Interviewer: The target is a DUF3846 domain-containing protein from Eubacteriales: MEKTIKVLMVEPMKEPYPSEVENTLEGLQSAVGGYIETVYLEDCAVLVCNEEGKLLGLPGNRSLGNDIITGTFFVAGSNDDGDFVSLTEDKIRQYSDRFQKPEAFTQEQVEDASAIFSLNFYE

The starting nanobody, numbered sequentially rather than by an antibody scheme, is: QLQLVESGGGLVQAGGSMRLSCAASRNIAYYLMGWHRQAPGKQRELVAKIGFDGTYYADSVKGRFTISRDNTKNTVYLQMNSLKVEDTAVYYCAANSAASARTYWGQGTQVTVSS

In silico complex, binder last:
Amino acid sequence: MEKTIKVLMVEPMKEPYPSEVENTLEGLQSAVGGYIETVYLEDCAVLVCNEEGKLLGLPGNRSLGNDIITGTFFVAGSNDDGDFVSLTEDKIRQYSDRFQKPEAFTQEQVEDASAIFSLNFYE
Amino acid sequence: QLQLVESGGGLVQAGGSMRLSCAASRNIAYYLMGWHRQAPGKQRELVAKIGFDGTYYADSVKGRFTISRDNTKNTVYLQMNSLKVEDTAVYYCAANSAASARTYWGQGTQVTVSS
Repeated sequence: MEKTIKVLMVEPMKEPYPSEVENTLEGLQSAVGGYIETVYLEDCAVLVCNEEGKLLGLPGNRSLGNDIITGTFFVAGSNDDGDFVSLTEDKIRQYSDRFQKPEAFTQEQVEDASAIFSLNFYE
Repeated sequence: QLQLVESGGGLVQAGGSMRLSCAASRNIAYYLMGWHRQAPGKQRELVAKIGFDGTYYADSVKGRFTISRDNTKNTVYLQMNSLKVEDTAVYYCAANSAASARTYWGQGTQVTVSS
């Protein structure tokens, strides 16, 4: 298991950027400012965000399907063993393009979008 | 590859207590862990699960069962109190990594509650 992983960091109101995160539960949680929640984007790519972001009133960051991710999030790689791994260079470019434009959301938009997103984490 | 082994099942009288253990073959610190059960002729049902900030319990066990984890021992527990005959089932440990949608299952341990 890699000790530090390369990720794509996405902060509210900013363009995404490559970064490194300590590959421990504490490191992942520090990067998003709280307990983690994950959204599986595709094979070998996972989005990590703050599980309580809407409860904590964190700002809306980017839309994802019909949901809105709040607060800082990052995209990491994943493998078949269930480990977080470094994101590949191709996927860094792919998700940089996808999340390139910062978005703005009202608090009402964020609150209205919240319920469906939470269920994806608990199979 | 994650492997899960349940233990602690057996025969217990109604009103009694029992503790199940689930030993994991690797670090489970960022795994979502849970217990399911399957009674004869019934579908497997979620009993309890434990994430990073909290726990969930099925209504039928709330107040009687407690899920807990010890990440230093890679072990998850289910403390079952005030057992009822209807709690009789095979209990399965289940795990999901936060990094993956994949579910890992143990082979199960039999719990039998006699009246």

Designer: All structures and binding effects here are computed predictions, not measurements.

Interviewer: Should I expect Phe52→Tyr, in the binder's CDR2, to boost binding?

Designer: No, expect a decline. Phe52 rests against the target's Leu25 and Ile36, and with tyrosine no reliable binding pose emerges. The added hydroxyl may suit that greasy patch poorly. The starting design remains our reference, the best so far.

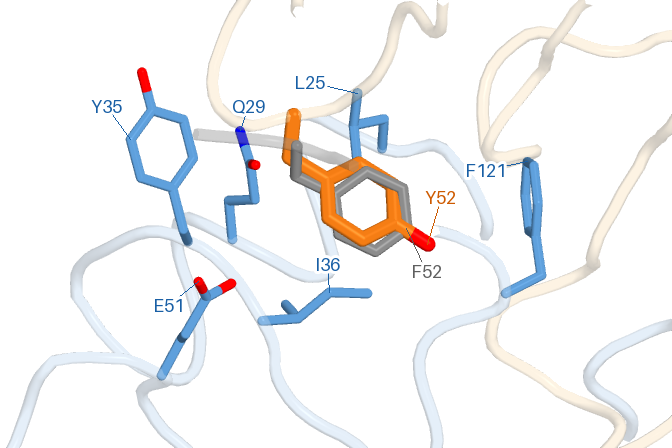
Phe52→Tyr near target Leu25 and Ile36, with the old side chain gray, the new one orange and target residues blue. These views use one predicted model apiece and draw its polar contacts as dashes; the description keeps to bonds found in a majority of the models.

Interviewer: Weaker or stronger: the binder with Ser97→Thr + Ala98→Thr + Ala101→Met, in CDR3?

Designer: Much weaker, by prediction. The original residues lie against target Gly82, Phe84 and Tyr40, respectively, and the mutant cannot be placed with confidence. Crowding is plausible, since every side chain grows, but no single replacement can be blamed.

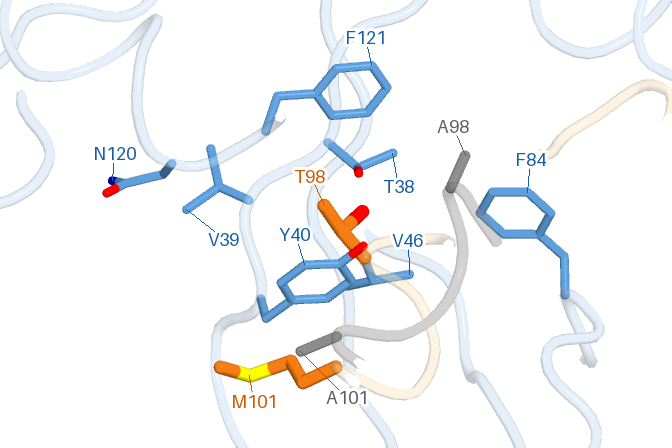
Ala98→Thr and Ala101→Met overlaid on the reference pose, near target Thr38, Tyr40 and Phe84.

Interviewer: Would Tyr30→Leu, in CDR1, be considered affinity-maturing?

Designer: Yes, predicted affinity rises sharply. Leucine keeps tyrosine's contacts with target Leu25 and Phe84 and trades Met1 for the helix residue Leu28. It probably fits this hydrophobic cluster better, although binder Tyr104 loses its hydrogen bond to the target's Asp80 backbone. This mutant becomes the reference.

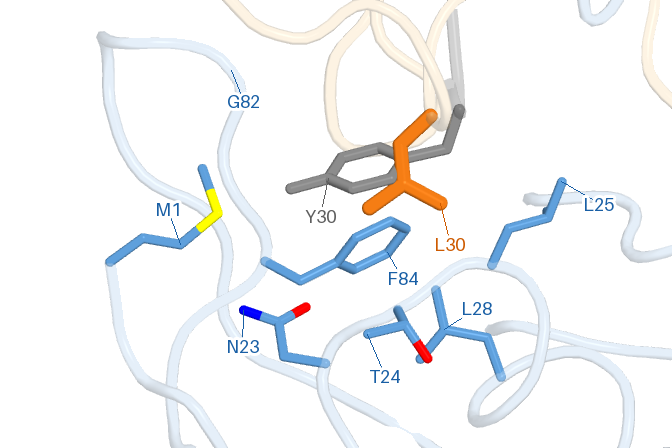
Tyr30→Leu among target Met1, Leu25, Leu28 and Phe84.

Interviewer: Is Phe52→Gln a favourable change for binding?

Designer: No, it is predicted to be unfavourable. Glutamine still touches target Leu25 and Ile36, adds Tyr35, and hydrogen-bonds to Gln29, Glu51 and the Ile36 backbone. Polar groups must shed water to make such bonds, so these may not repay the loss of the ring.

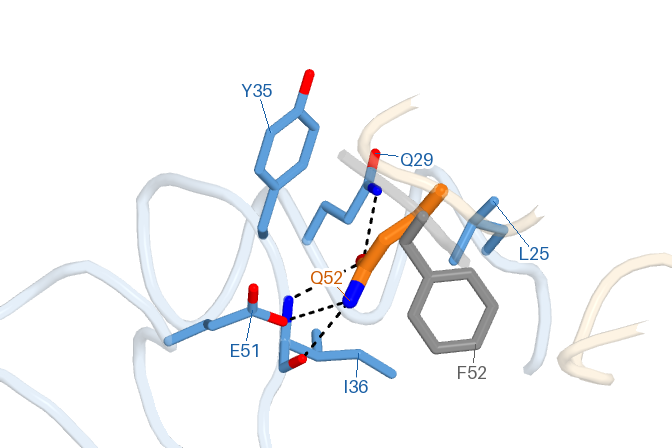
Phe52→Gln beside target Gln29, Tyr35, Ile36 and Glu51.

Interviewer: True or false: Thr103→Trp, in CDR3, weakens binding.

Designer: True, modelled binding weakens. Threonine only grazes target Tyr122, whereas tryptophan leans on Phe121. Meanwhile binder Asn96 loses its contact with that phenylalanine, and binder Ser100 its backbone hydrogen bond to target Tyr40, suggesting that the bulky ring disturbs the loop.

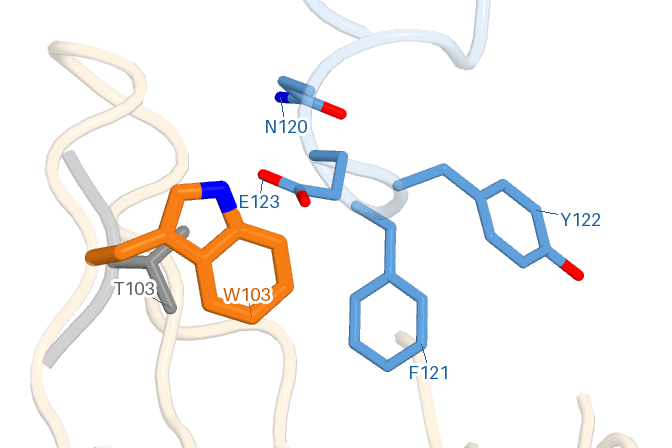
Thr103→Trp near target Phe121 and Tyr122.

Interviewer: Does Asp53→Lys + Ser100→Thr + Arg102→Lys make this a weaker binder?

Designer: Not weaker; it is predicted to be stronger, and becomes the reference. In CDR2, Asp53 sits near the target's negative Glu51 and Glu52, while lysine forms a salt bridge with Glu52 and retains contact with Tyr35. In CDR3, position 100 exchanges a backbone hydrogen bond to target Tyr40 for contact with Gly82, and position 102 still just brushes target Asp80. Charge reversal is the likeliest explanation, but this mutant doesn't isolate it.

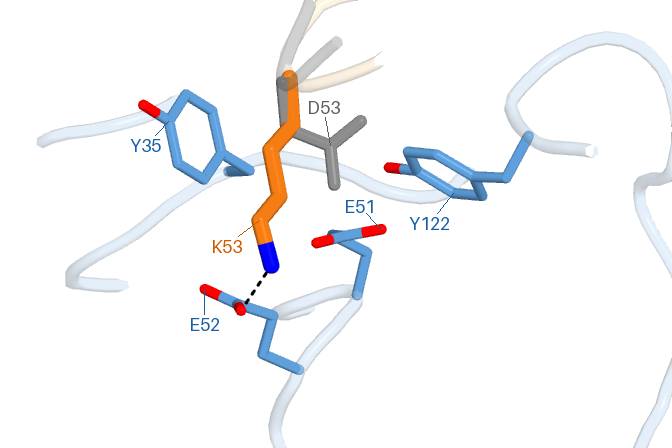
Asp53→Lys beside target Tyr35, Glu51 and Glu52.

Interviewer: Should I expect Ala99→Ile, in CDR3, to boost binding?

Designer: No, expect a steep decline. Alanine nestles against target Asp83 and Phe84, its backbone hydrogen-bonded to Ser78. Isoleucine yields no dependable pose, probably because there is no room for a branched side chain.

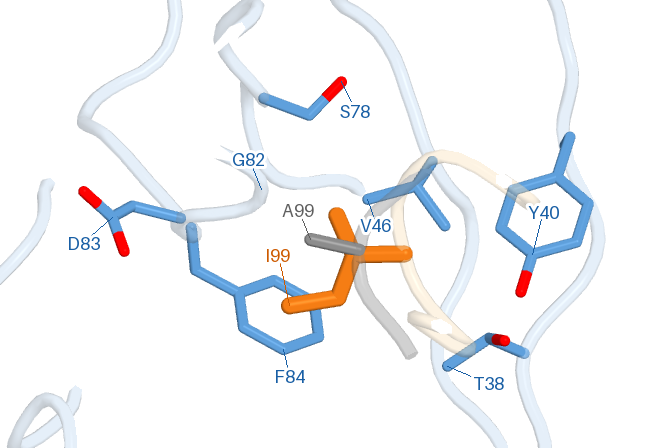
Ala99→Ile overlaid on the reference pose, near target Ser78, Asp83 and Phe84.

Interviewer: Weaker or stronger: the binder with Ala101→Gly?

Designer: Stronger in the prediction, so it is the new reference. Glycine gives up alanine's packing against target Tyr40 but keeps the backbone hydrogen bond to it, and binder Lys49 gains contact with target Phe121. Glycine's backbone freedom may let the loop settle more comfortably.

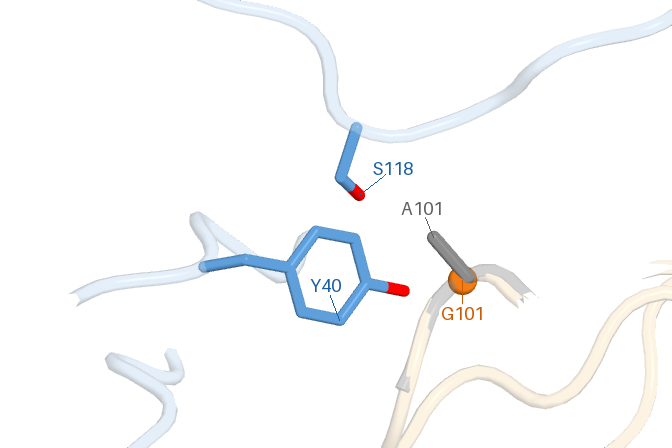
Ala101→Gly near target Tyr40 and Ser118.

Interviewer: Would Thr103→Ser count as affinity-maturing?

Designer: No, computed affinity stays about flat. Threonine now only skims target Asn120, and serine makes no lasting contact, so the methyl group seems to matter little. The reference keeps threonine.

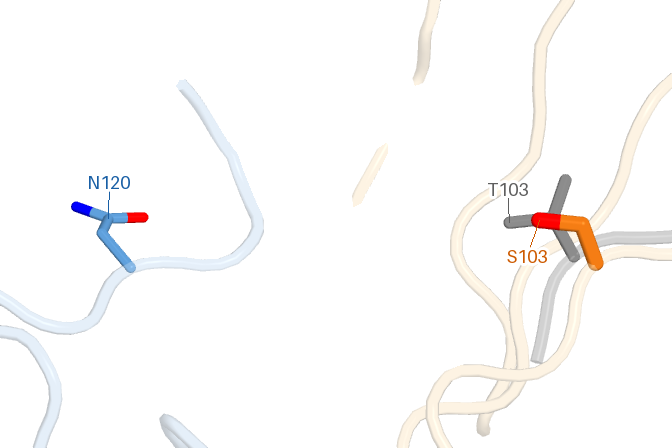
Thr103→Ser near target Asn120.

Interviewer: Could you say whether Thr100→Lys is favourable?

Designer: It is modelled as unfavourable. Threonine lies against target Gly82; lysine instead reaches Asn79 and forms a salt bridge with Asp80. Binder Ala99 also gains a backbone hydrogen bond to target Ser78, so the contacts don't readily explain the decline.

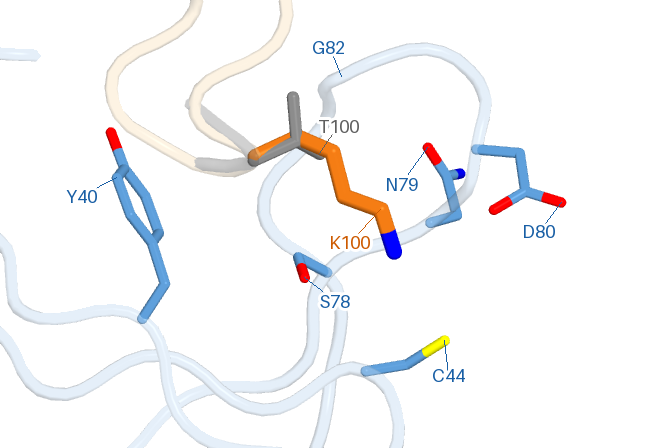
Thr100→Lys beside target Asn79, Asp80 and Gly82.

Interviewer: True or false: Arg26→His + Ala29→Trp + Gly101→Tyr weakens binding.

Designer: True, predicted binding is far weaker. In CDR1, position 26 loses its faint contact with target Asp81 and Asp83, while Trp29 spreads over target Asn23, Thr24 and Leu25. Binder Tyr101 meets target Tyr40, Ser118 and Asn120 and hydrogen-bonds to the Thr38 backbone. But the pose shifts, and binder positions 97, 98 and 101 lose their backbone hydrogen bonds to Tyr40. That may be the cost, whichever replacement causes it.

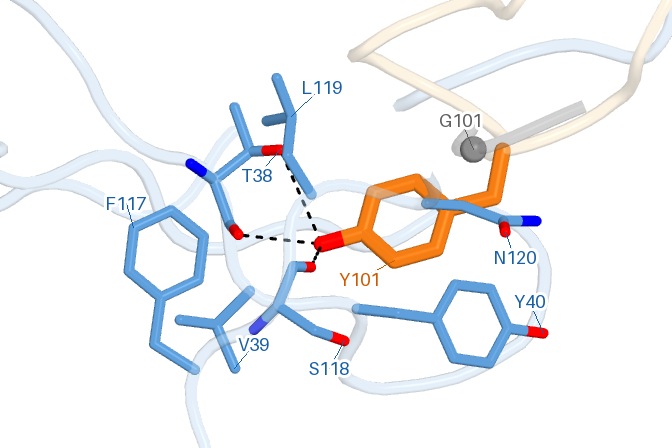
Gly101→Tyr among target Thr38, Tyr40, Ser118 and Asn120.

Interviewer: Does Arg26→Gln + Asn96→Asp + Tyr104→Glu make this a weaker binder?

Designer: Yes, a far weaker one is predicted, with no trustworthy pose. The original residues touch the target only lightly: Arg26 and Tyr104 around its acidic stretch from Asp80 to Asp83, and Asn96 at its Tyr40, Leu119 and Asn120. Each replacement makes the binder more negative, so their combined repulsion is a reasonable guess.

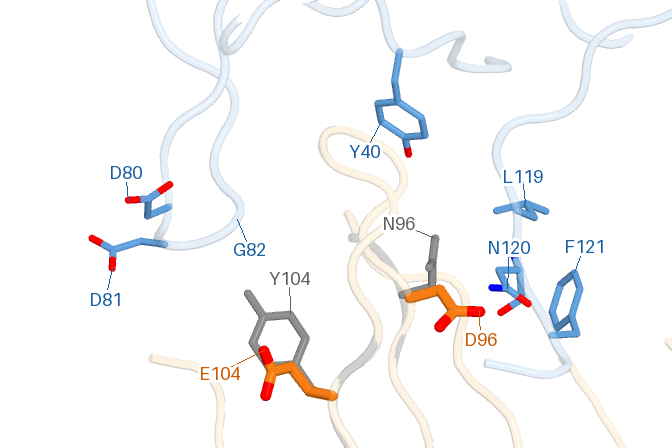
Asn96→Asp and Tyr104→Glu overlaid on the reference pose, near target Tyr40, Asp80 and Asp81.

Interviewer: Should I expect Asn96→Thr to boost binding?

Designer: No, expect essentially no change. This CDR3 asparagine hardly reaches target Tyr40, Leu119 and Asn120, and threonine has no consistent partner, so little seems at stake. The reference stands.

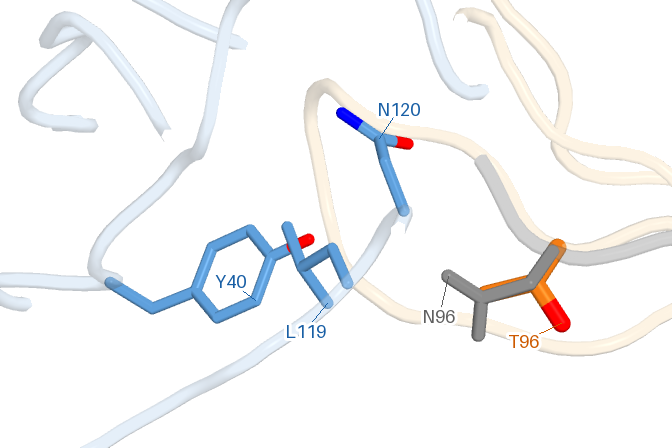
Asn96→Thr near target Tyr40, Leu119 and Asn120.

Interviewer: Weaker or stronger: the binder with Lys53→Val + Asn96→Leu + Thr100→Lys?

Designer: Weaker, as modelled. Valine keeps contact with target Tyr35 but loses the Glu52 salt bridge. Leucine settles against target Leu119, Asn120 and Phe121, and the new lysine pairs with target Asp43 and Asp80. Those gains apparently fall short. Thr100→Lys is unfavourable alone, so the lost bridge needn't be the whole cause.

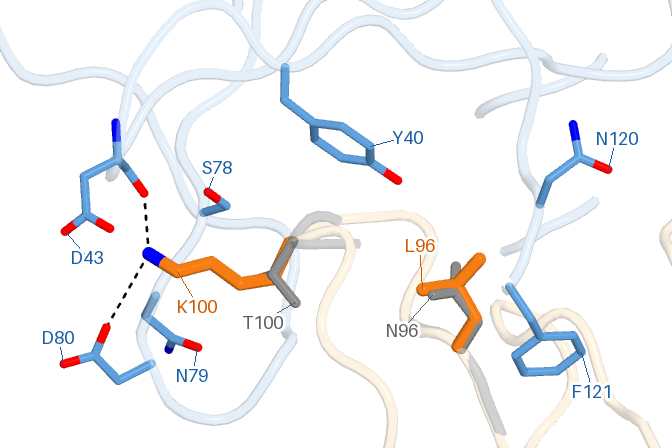
Thr100→Lys and Asn96→Leu near target Asp43, Asp80, Asn120 and Phe121.

Interviewer: Would Ser97→Tyr be considered affinity-maturing?

Designer: No, it severely erodes predicted affinity. Serine tucks against target Gly82 and hydrogen-bonds to that residue's backbone, while its own backbone bonds to target Tyr40. Tyrosine leaves no convincing pose, presumably being too large for the spot.

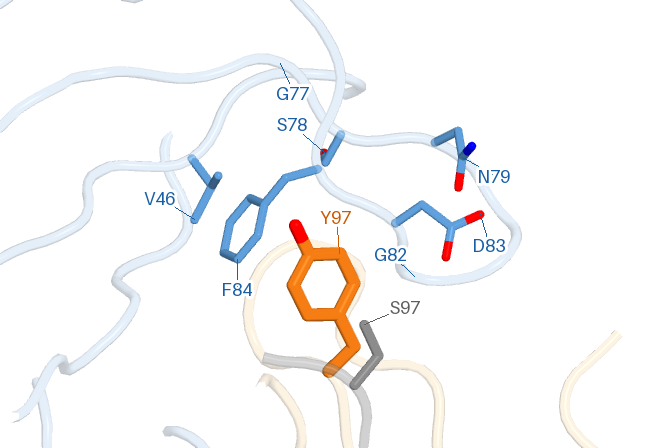
Ser97→Tyr overlaid on the reference pose, near target Ser78, Gly82 and Phe84.

Interviewer: Is Leu30→Phe + Lys53→Asp + Thr100→Ser favourable for binding?

Designer: No, the prediction is unfavourable. Phenylalanine keeps target Leu25 and Phe84 and adds Asn23, Thr24 and Leu28. Aspartate replaces the salt bridge with a like charge near target Glu51 and Glu52, and serine only brushes Gly82. That fits a preference for positive charge at binder position 53, though the three effects can't be separated.

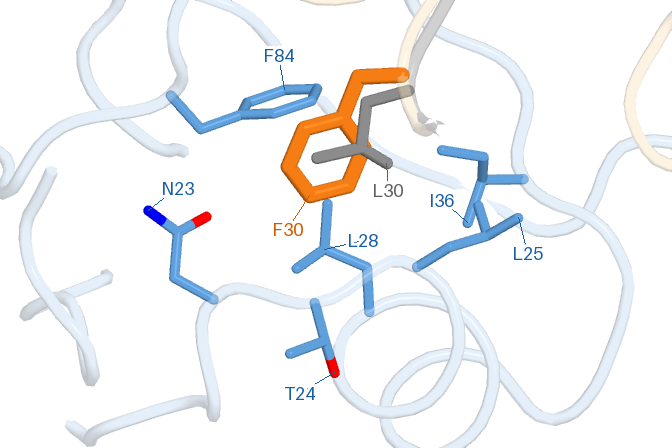
Leu30→Phe among target Asn23, Leu25, Leu28 and Phe84.

Interviewer: True or false: Phe52→Val weakens binding.

Designer: True, and the computed loss is large. Valine keeps target Leu25 and picks up Tyr35 but no longer reaches Ile36. Binder Lys53 gains a salt bridge with target Glu51, seemingly without compensating. I infer that position 52 needs the ring's size and shape as well as its hydrophobicity.

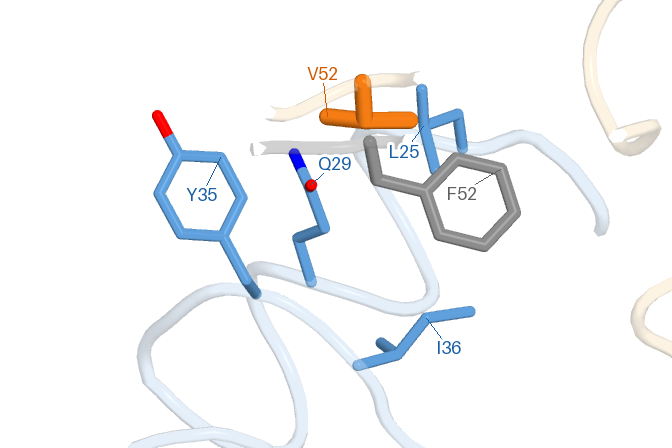
Phe52→Val beside target Leu25, Tyr35 and Ile36.

Interviewer: Does Phe52→Arg make this a weaker binder?

Designer: Yes, much weaker by prediction. Arginine preserves contact with target Leu25 and Ile36, hydrogen-bonds to the Ile36 backbone and forms a salt bridge with Glu51. Even so, a flexible, charged side chain is probably a poor substitute for a flat, nonpolar ring on this patch.

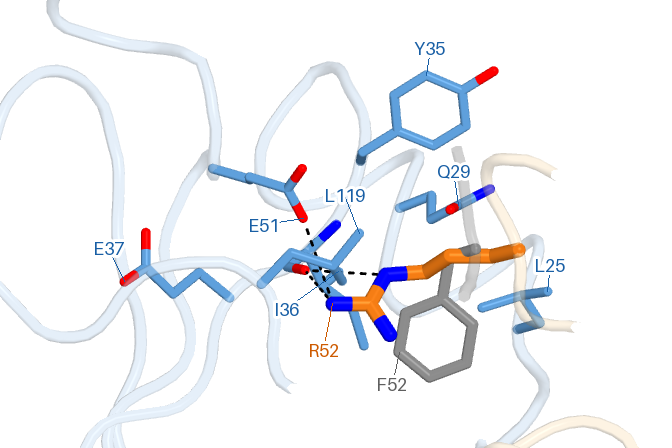
Phe52→Arg beside target Leu25, Ile36 and Glu51.

Interviewer: Should I expect Gly101→Ser to boost binding?

Designer: No, expect a decline. Serine merely grazes target Tyr40 and Asn120. Glycine's backbone hydrogen bond to Tyr40 disappears, along with those from binder Ser97 and Ala98. Even a small side chain here appears to hinder the loop's fit.

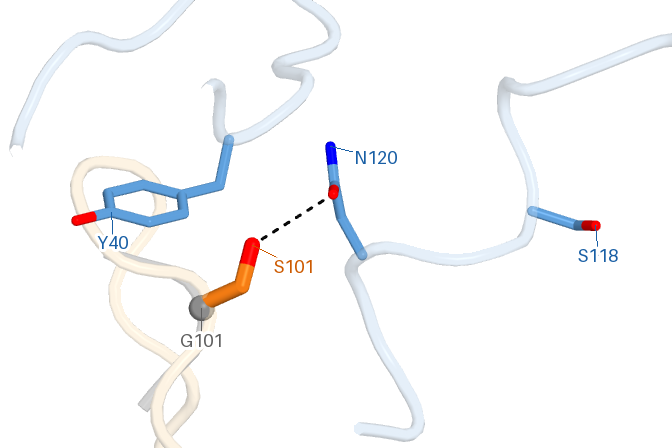
Gly101→Ser near target Tyr40, Ser118 and Asn120.

Interviewer: Which design is best overall?

Designer: The one carrying Tyr30→Leu + Asp53→Lys + Ser100→Thr + Ala101→Gly + Arg102→Lys. It is predicted to bind far better than the start, with a confidently modelled interface. Its sequence is: QLQLVESGGGLVQAGGSMRLSCAASRNIALYLMGWHRQAPGKQRELVAKIGFKGTYYADSVKGRFTISRDNTKNTVYLQMNSLKVEDTAVYYCAANSAATGKTYWGQGTQVTVSS

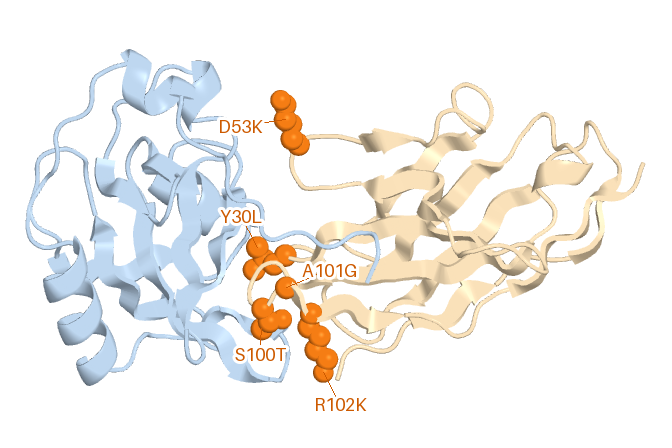
The final complex, with the target pale blue, the binder pale orange and side chains that differ from the start as orange spheres.

Interviewer: What does this target want from a binder?

Designer: The predictions favour well-fitted hydrophobic side chains at two binder positions: leucine at 30, against target Leu25 and Phe84, and phenylalanine at 52, against target Leu25 and Ile36. They also appear to favour lysine at 53, facing target Glu52, although that position only ever changes alongside others.

In CDR3 they favour small residues. Binder Ser97, Ala98, Ala99, Thr100 and Gly101 form a stretch that fits against the target from Gly82 to Phe84 and offers backbone hydrogen bonds to its Thr38 and Tyr40. Binder positions 96 and 103 tolerate the small polar replacements tried.

They argue against adding bulk to that loop, putting negative charge near the target's acidic patches, or exchanging binder Phe52 for tyrosine, glutamine, valine or arginine. Extra hydrogen bonds or salt bridges do not by themselves mean stronger predicted binding, especially when they come at the expense of a close existing fit.